Helical minibinder for a Xanthomonadaceae ketosteroid isomerase

A helix-borne glutamate stands out at this site on ketosteroid isomerase from Xanthomonadaceae. The starting binder, a pair of helices 70 residues long, meets it with both basic side chains and a backbone hydrogen bond. All structures and outcomes here are computed predictions, untested by experiment.

Target sequence: MPADPKSVLTAANAAVSRGDHAAFLAHCTDDVVWHFIGDRTIRGKADIQRYMDEIYVRPPEVVVDRLIADTDHVVAIGRITITDADGQATTSDYSDAWRLRDGKLAELHAFVVARDD

Starting binder: NEEIRQQQIETLKAQIRELRAIIRQLQRIVFSLAGDDDPGAEQTKEQARAQLSEVHAQKRELRAQLKALQ

In silico complex, binder last:
């Protein structure tokens, strides 16, 4: 299977958009790491799944303005809208820099800034 | 009178900005504790979510008042 970083990330994000967190994690390495810059680091699939299950109670709306990739990295720049259980939506600008290993998502550096609406 | 209406508009806008800042602070608490099942973390998240619900309702009211003046 060709490991084009843009295609891997696009497929993984599609899983999140349909609410399939297990399918997203199948695109990740077993030791995947999420660095939320300015907040915290979450390590490993189990902890990331708990985060996703709690925060993405409804599938987020993800807009990708740009994908920039090289051999083993892909950066997505865009906007994400998260709707909570009460129906309140928050839109953030994001820059997600992913490092891949063996064709899978291994490490995220996420810069996420909520918009004023 | 138009001067009074414009002052009311600016006051509402300032109040809405203040509520947005409070919402962000409360959201950061929830995000920073997401996935933490410790009872203390659960209680903190529950309180933050309850406050978020209240602040969102206040923001909705102020936005309705602002719309009525514009």
């Amino acid at each position: 299977m060709p490991a084009d970083p843009k295609s891997v990330l696009t497929a993984a994000n599609a899983a999140v958009s349909r609410g399939d967190h297990a399918a997203f994690l199948a695109h990740c390495t077993d030791d995947v790491v999420w660095h939320f810059i300015g907040d915290r680091t979450i390590r490993g699939k189990a902890d990331i799944q708990r985060y996703m299950d709690e925060i993405y109670v409804r599938p987020p709306e993800v807009v990708v303005d740009r994908l920039i990739a090289d051999t083993d990295h892909v950066v997505a720049i865009g906007r994400i809208t998260i709707t909570d259980a009460d129906g309140q939506a928050t839109t953030s600008d994001y820059s997600d820099a992913w490092r891949l290993r063996d064709g899978k998502l291994a490490e995220l550096h996420a810069f996420v800034v909520a918009r004023d609406d | 009178n138009e001067e009074i209406r414009q002052q009311q508009i600016e006051t509402l806008k300032a109040q809405i900005r203040e509520l947005r800042a409070i919402i962000r602070q409360l959201q950061r608490i929830v995000f920073s504790l997401a996935g933490d099942d410790d009872p203390g973390a659960e209680q903190t998240k529950e309180q933050a979510r309850a406050q978020l619900s209240e602040v969102h309702a206040q923001k909705r009211e102020l936005r309705a008042q602002l719309k009525a003046l514009q």

The glutamate is target E54, which lies near the binder's connecting loop. The binder also reaches target D39 and R40, Q88 and T90, and the acidic tail at D116 and D117. Substitutions always refer to the binder.

Trial 1. K45M/R63W changes the binder's second helix, where K45 lies against target E54 in a salt bridge and R63 only grazes target D117. The pair is flagged as probably binding far more loosely than the starting design, and is dropped. The variant has no reliable modelled placement. Losing positive charge opposite an acidic surface is a plausible cause, though the bulk of tryptophan could also matter.

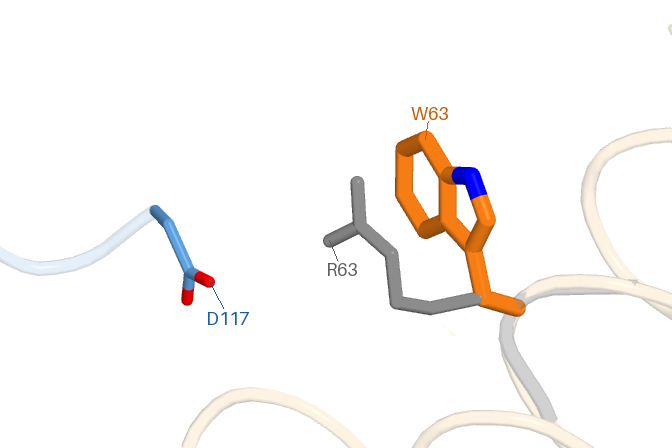
R63W near target D117, overlaid on the earlier pose, with the old side chain gray, the new one orange and target residues blue. Each close-up shows one of several predicted models, with close polar atoms joined by dashes; a bond that most other predictions lack is treated as absent in the text.

Trial 2. In F31Q/R49A/K59R, binder F31 rests on target I55 and hydrogen-bonds through its backbone to target R40, while R49 and K59 form salt bridges with target E54 and D117, respectively. Taken together, the substitutions appear to disfavor binding strongly in the model, and the starting design stays. No dependable pose emerges. K59R conserves charge, so the lost ring and the lost partner for E54 are the likelier causes.

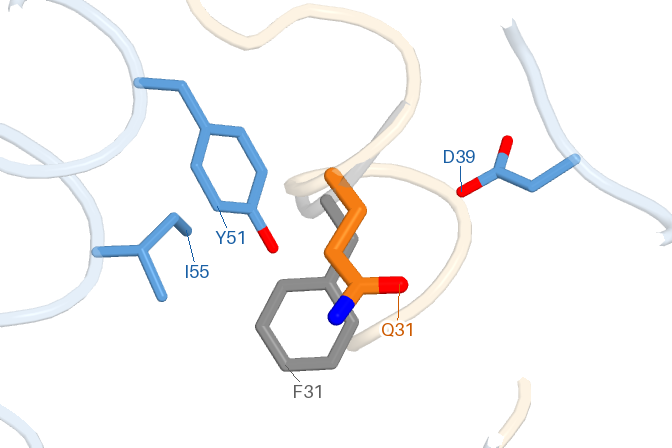
F31Q overlaid on the earlier pose, with target D39, Y51 and I55.

Trial 3. R28I/K59Y replaces binder R28, which has no lasting target contact, and K59, the partner of target D117. Of the starting design and this variant, the better predicted binder is the starting design, by far. The variant cannot be placed with confidence. Tyrosine cannot supply the salt bridge, and both substitutions may weaken the general attraction to this acidic site.

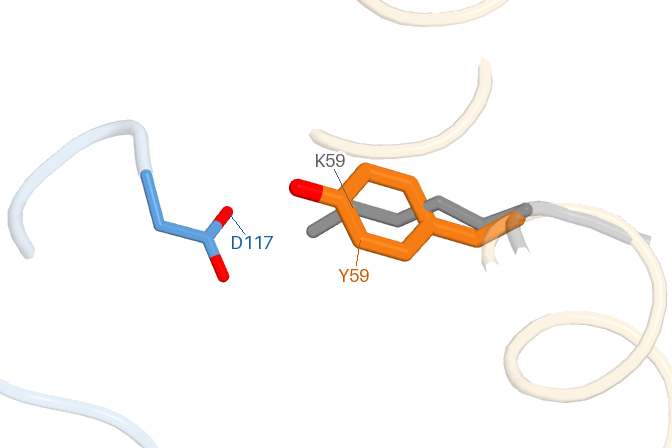
K59Y overlaid on the earlier pose, with target D117.

Trial 4. R28E/S32V/L33I alters the end of the binder's first helix. R28 has no regular partner, S32 hydrogen-bonds to target D39, and L33 brushes target R40. The set is flagged as probably much looser in binding than the starting design, and is discarded. Its pose is uncertain. Valine lacks the serine hydroxyl and glutamate brings negative charge near D39, so either could be responsible.

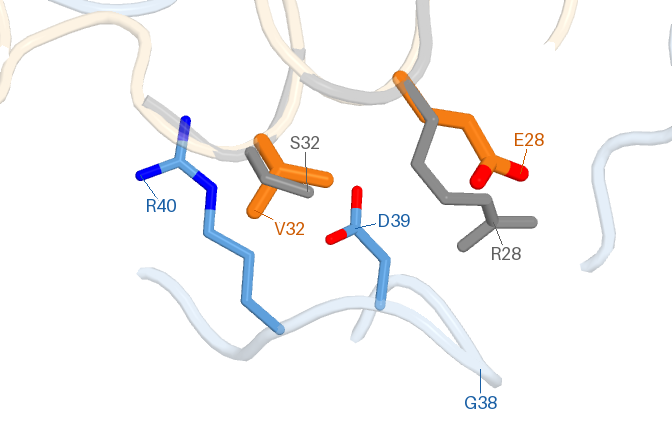
S32V and R28E overlaid on the earlier pose, with target G38, D39 and R40.

Trial 5. R20M/K45L/K59Q neutralizes three basic residues. Binder R20 lies against target D116 and hydrogen-bonds to the D117 backbone, while K45 and K59 pair with target E54 and D117. As a group, the substitutions are predicted to disfavor binding heavily, and none is kept. The model finds no convincing arrangement. Lost charge complementarity is a reasonable inference, but no single position can be blamed.

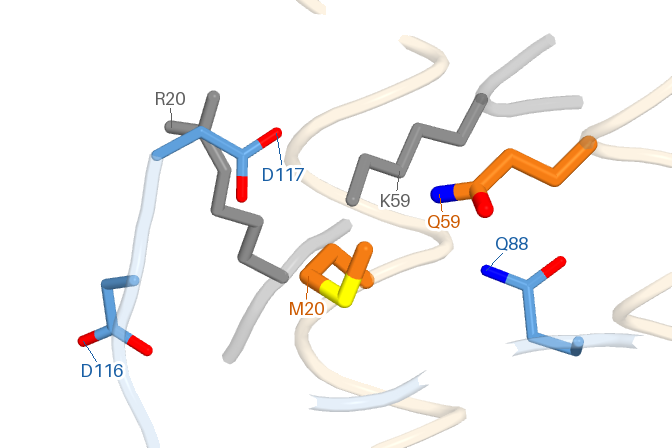
R20M and K59Q with target Q88, D116 and D117.

Trial 6. S53R lengthens a serine on the binder's second helix that only just reaches target D86. Between the starting design and the variant, the better predicted binder is the variant, which becomes the best design so far. R53 lies against D86 and forms a salt bridge with it, probably because arginine supplies both the reach and the charge that serine lacks. Binder F31 also shifts from target I55 toward F36, D39 and Y51.

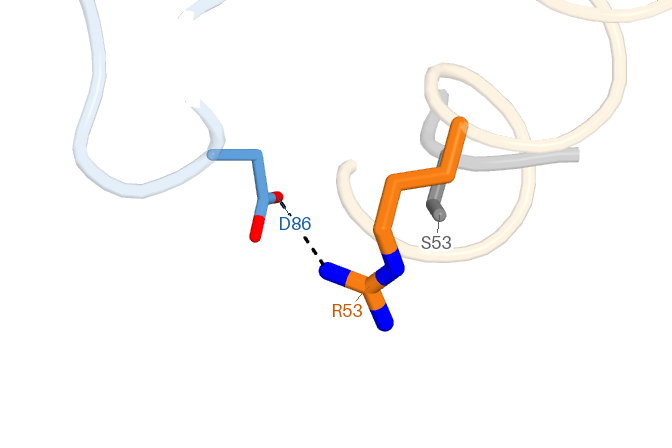
S53R with target D86.

Trial 7. R20N/Q27I changes the first helix, where binder R20 rests on target D116 and Q27 both touches and hydrogen-bonds to target T90. The pair is flagged as probably binding more tightly than the best design so far, and is carried forward. N20 still meets D116, I27 sits against T90 without the hydrogen bond, and binder F31 returns to target I55. Isoleucine may suit the methyl group of threonine, although this trial cannot divide the credit.

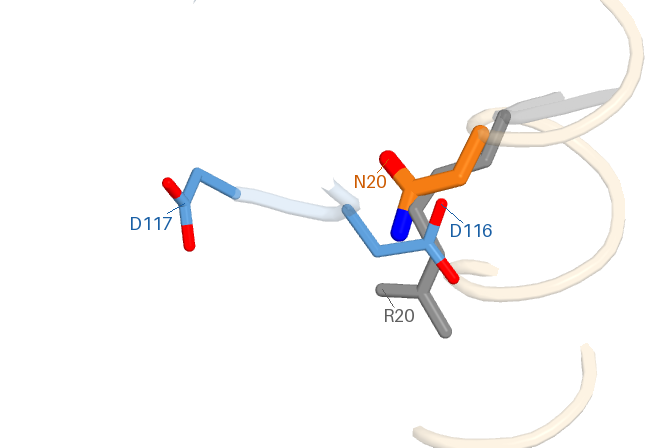
R20N with target D116 and D117.

Trial 8. R24Y/H56F removes the salt bridge from binder R24 to target D116 and replaces H56, which lies along target Q88 and hydrogen-bonds to it. Taken together, these substitutions appear to disfavor predicted binding strongly and are left behind. No trustworthy pose results. Phenylalanine cannot keep the hydrogen bond, and tyrosine may be too large beside D116.

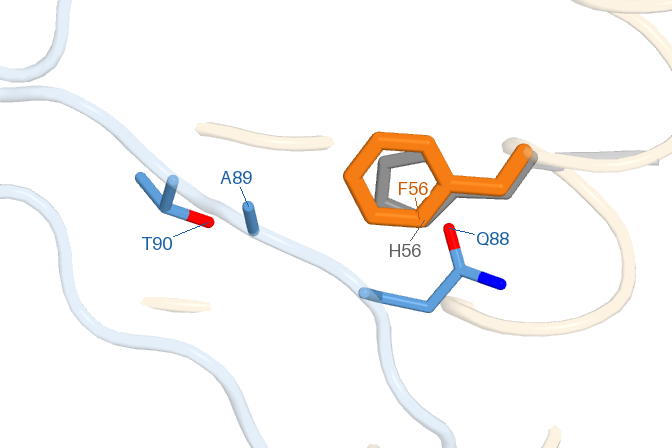
H56F overlaid on the earlier pose, with target Q88, A89 and T90.

Trial 9. F31W/G35R enlarges two residues around the start of the binder's loop. F31 touches target I55 and I82 and bonds through its backbone to R40, while the G35 backbone bonds to target R50 and E54. Of the best design so far and this variant, the former is expected to bind far better and is retained. The variant has no secure placement. Crowding is plausible where the backbone comes so close, and glycine may also be needed for the loop's shape.

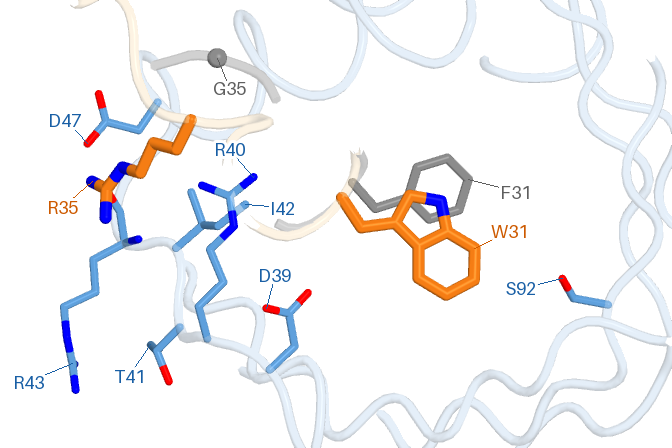
F31W and G35R overlaid on the earlier pose, with target residues including D39, R40 and D47.

Trial 10. N1G/R24H/F31H changes binder N1, which has no steady partner, R24, salt-bridged to target D116, and F31, which touches target I55 and I82 and bonds by its backbone to R40. The set is flagged as probably a tighter binder than the best design so far, and all three substitutions are kept. H24 fits against target A114 and D116 and hydrogen-bonds to the R115 backbone. H31 keeps the R40 bond but gives up the nonpolar contacts, and G1 remains unengaged. The new fit at position 24 may explain the gain, though it is not isolated here.

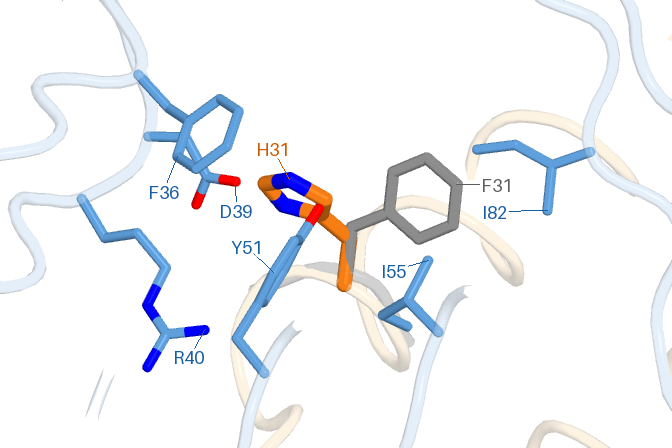
F31H with target F36, D39, R40, Y51, I55 and I82.

Trial 11. L33E/R53K replaces binder L33, in glancing contact with target R40, and R53, which rests on target D86 in a salt bridge. Jointly, they are predicted to disfavor binding severely, and both are dropped. The model cannot settle on a pose. Lysine keeps the charge, and even serine allowed a pose at position 53, so suspicion falls more on placing a carboxylate at the formerly nonpolar position 33.

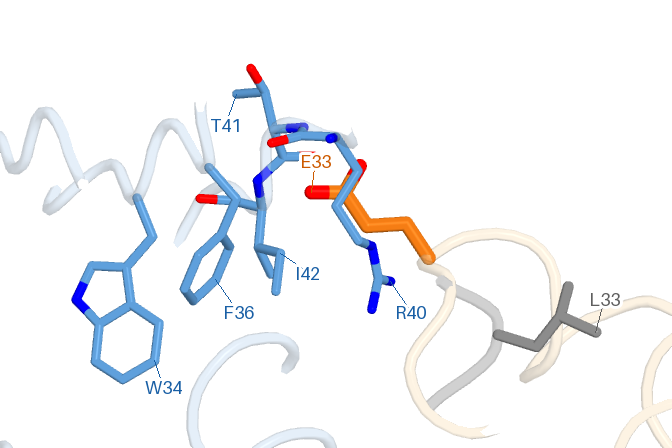
L33E overlaid on the earlier pose, with target W34, F36, R40, T41 and I42.

Trial 12. R63N shortens a binder arginine that by now forms a salt bridge with target D117. Of the best design so far and the variant, neither is predicted to be the better binder, so R63 stays. N63 has no persistent target contact. The bridge seems dispensable, perhaps because binder K59 already pairs with D117.

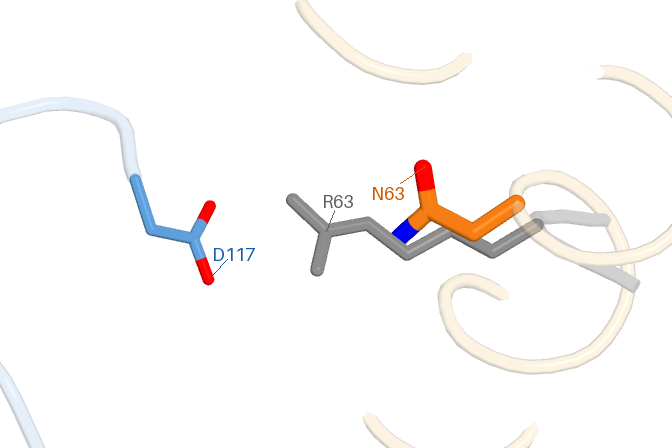
R63N with target D117.

Trial 13. I27S puts a small polar residue in place of the binder isoleucine resting on target T90. It is flagged as probably looser in binding than the best design so far, and is not adopted. S27 loses touch with the target. Elsewhere, binder R60 gains a hydrogen bond to target Q88 and R63 loses its bridge to D117. Since that bridge seemed dispensable in trial 12, the lost packing against T90 is the likelier cause.

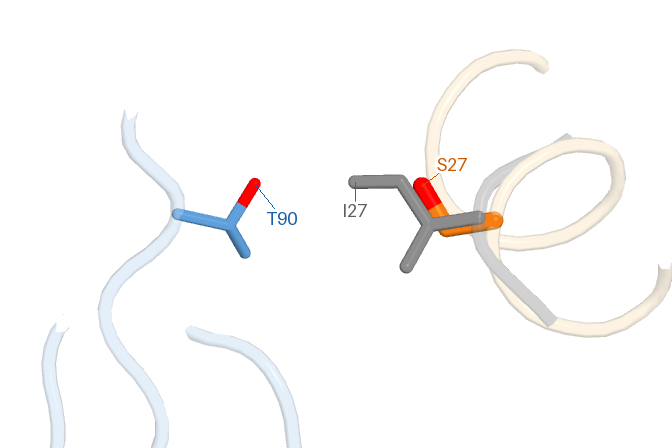
I27S with target T90.

Trial 14. G35N/K59R changes binder G35, whose backbone bonds to target E54, and K59, salt-bridged to target D117. Taken as a pair, they appear to disfavor binding in the model and are not kept. R59 preserves the bridge. N35 hydrogen-bonds to target R40 and the D47 backbone, lies against R50, and bonds through its own backbone to R50 and E54. However, binder K45 no longer nestles against E54, and H56 loses its hydrogen bond to target Q88. The added loop contacts may come at the expense of the second helix's fit.

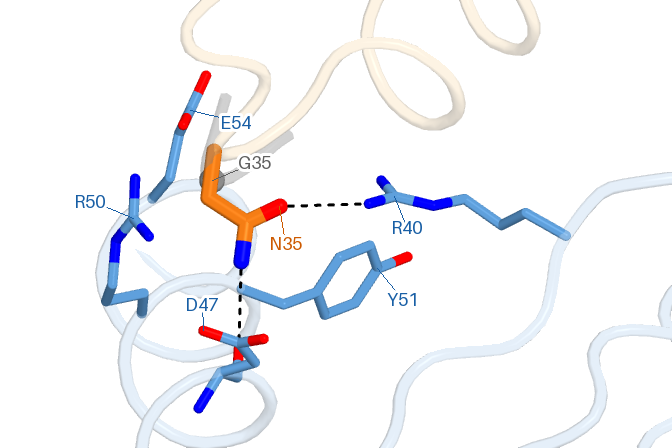
G35N with target R40, D47, R50, Y51 and E54.

Trial 15. H31D/S32H/R53H alters binder H31, backbone-bonded to target R40, S32, hydrogen-bonded to target D39, and R53, paired with target D86. Compared with this variant, the best design so far is the better predicted binder by a wide margin, and it stays. No credible pose is found. Aspartate could repel D39, histidine may not fit where serine did, and the D86 bridge is probably lost; these effects cannot be separated.

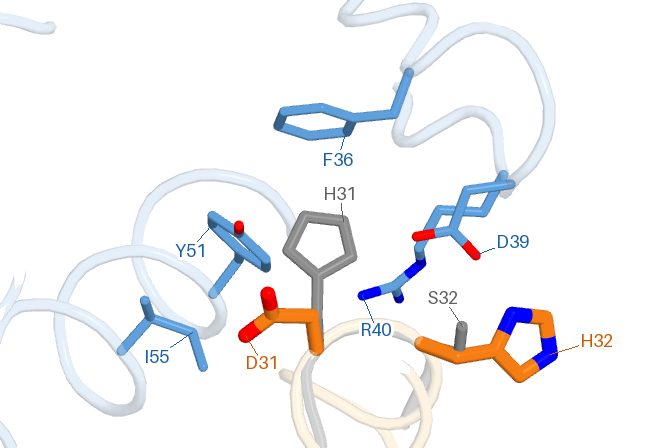
H31D and S32H overlaid on the earlier pose, with target F36, D39, R40, Y51 and I55.

Trial 16. H24D/H31F replaces binder H24, which touches target A114 and D116 and bonds to the R115 backbone, and H31, whose backbone bonds to target R40. The pair is flagged as probably binding far more weakly than the best design so far, and is discarded. Its placement is unresolved. Earlier designs accommodated F31, so repulsion between the new D24 and target D116 is the more likely explanation.

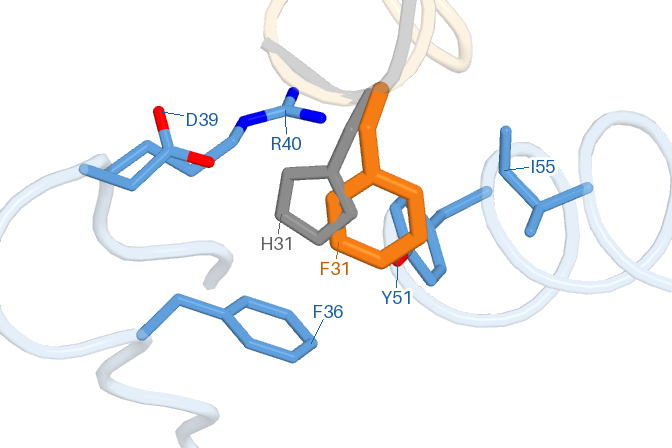
H31F overlaid on the earlier pose, with target F36, D39, R40, Y51 and I55.

Trial 17. H24N exchanges the same binder histidine, with its contacts to target A114, R115 and D116, for a smaller amide. Taken on its own, it is predicted to disfavor binding, so H24 stays. N24 retains only the A114 contact. The imidazole ring apparently has the size and geometry to rest against D116 while bonding to the R115 backbone, which asparagine does not reproduce.

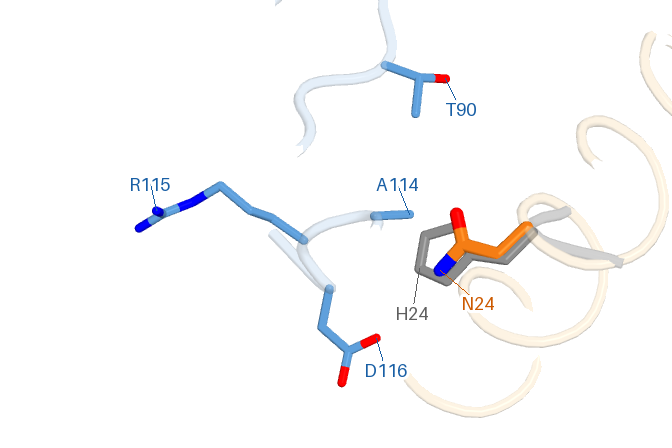
H24N with target T90, A114, R115 and D116.

The overall best is the design from trial 10, carrying N1G/R20N/R24H/Q27I/F31H/S53R. It is predicted to bind far better than the starting design, and its interface is modelled with confidence.

Final binder: GEEIRQQQIETLKAQIRELNAIIHQLIRIVHSLAGDDDPGAEQTKEQARAQLREVHAQKRELRAQLKALQ

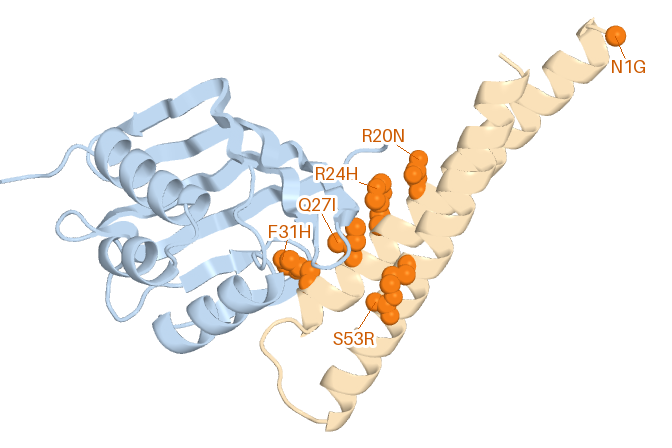
The final complex, with the target pale blue, the binder pale orange and side chains that differ from the start as orange spheres.

The predictions favor a binder that offers positive charge to this target's carboxylates and close-fitting side chains between them. Single substitutions give the clearest support: arginine at binder position 53 for target D86, isoleucine over serine at 27 for target T90, and histidine over asparagine at 24 for target A114 through D116.

With less direct evidence, they favor keeping binder K45 and R49 at target E54, a basic residue at 59 for target D117, and hydrogen-bonding S32 and H56 at target D39 and Q88. The binder's loop is best left small, with A34 against target Y51, E54 and I55, glycine at 35, and the backbone at 31 and 34 bonded to target R40. Position 31 accepts histidine or phenylalanine, and positions 20 and 63 can do without arginine.

The changes to avoid, all judged from combined substitutions, are new acidic residues at binder positions 24, 28, 31 or 33, extra bulk at 31, 32 or 35, and removal of several basic residues at once. Additional contacts or salt bridges alone do not ensure better predicted binding.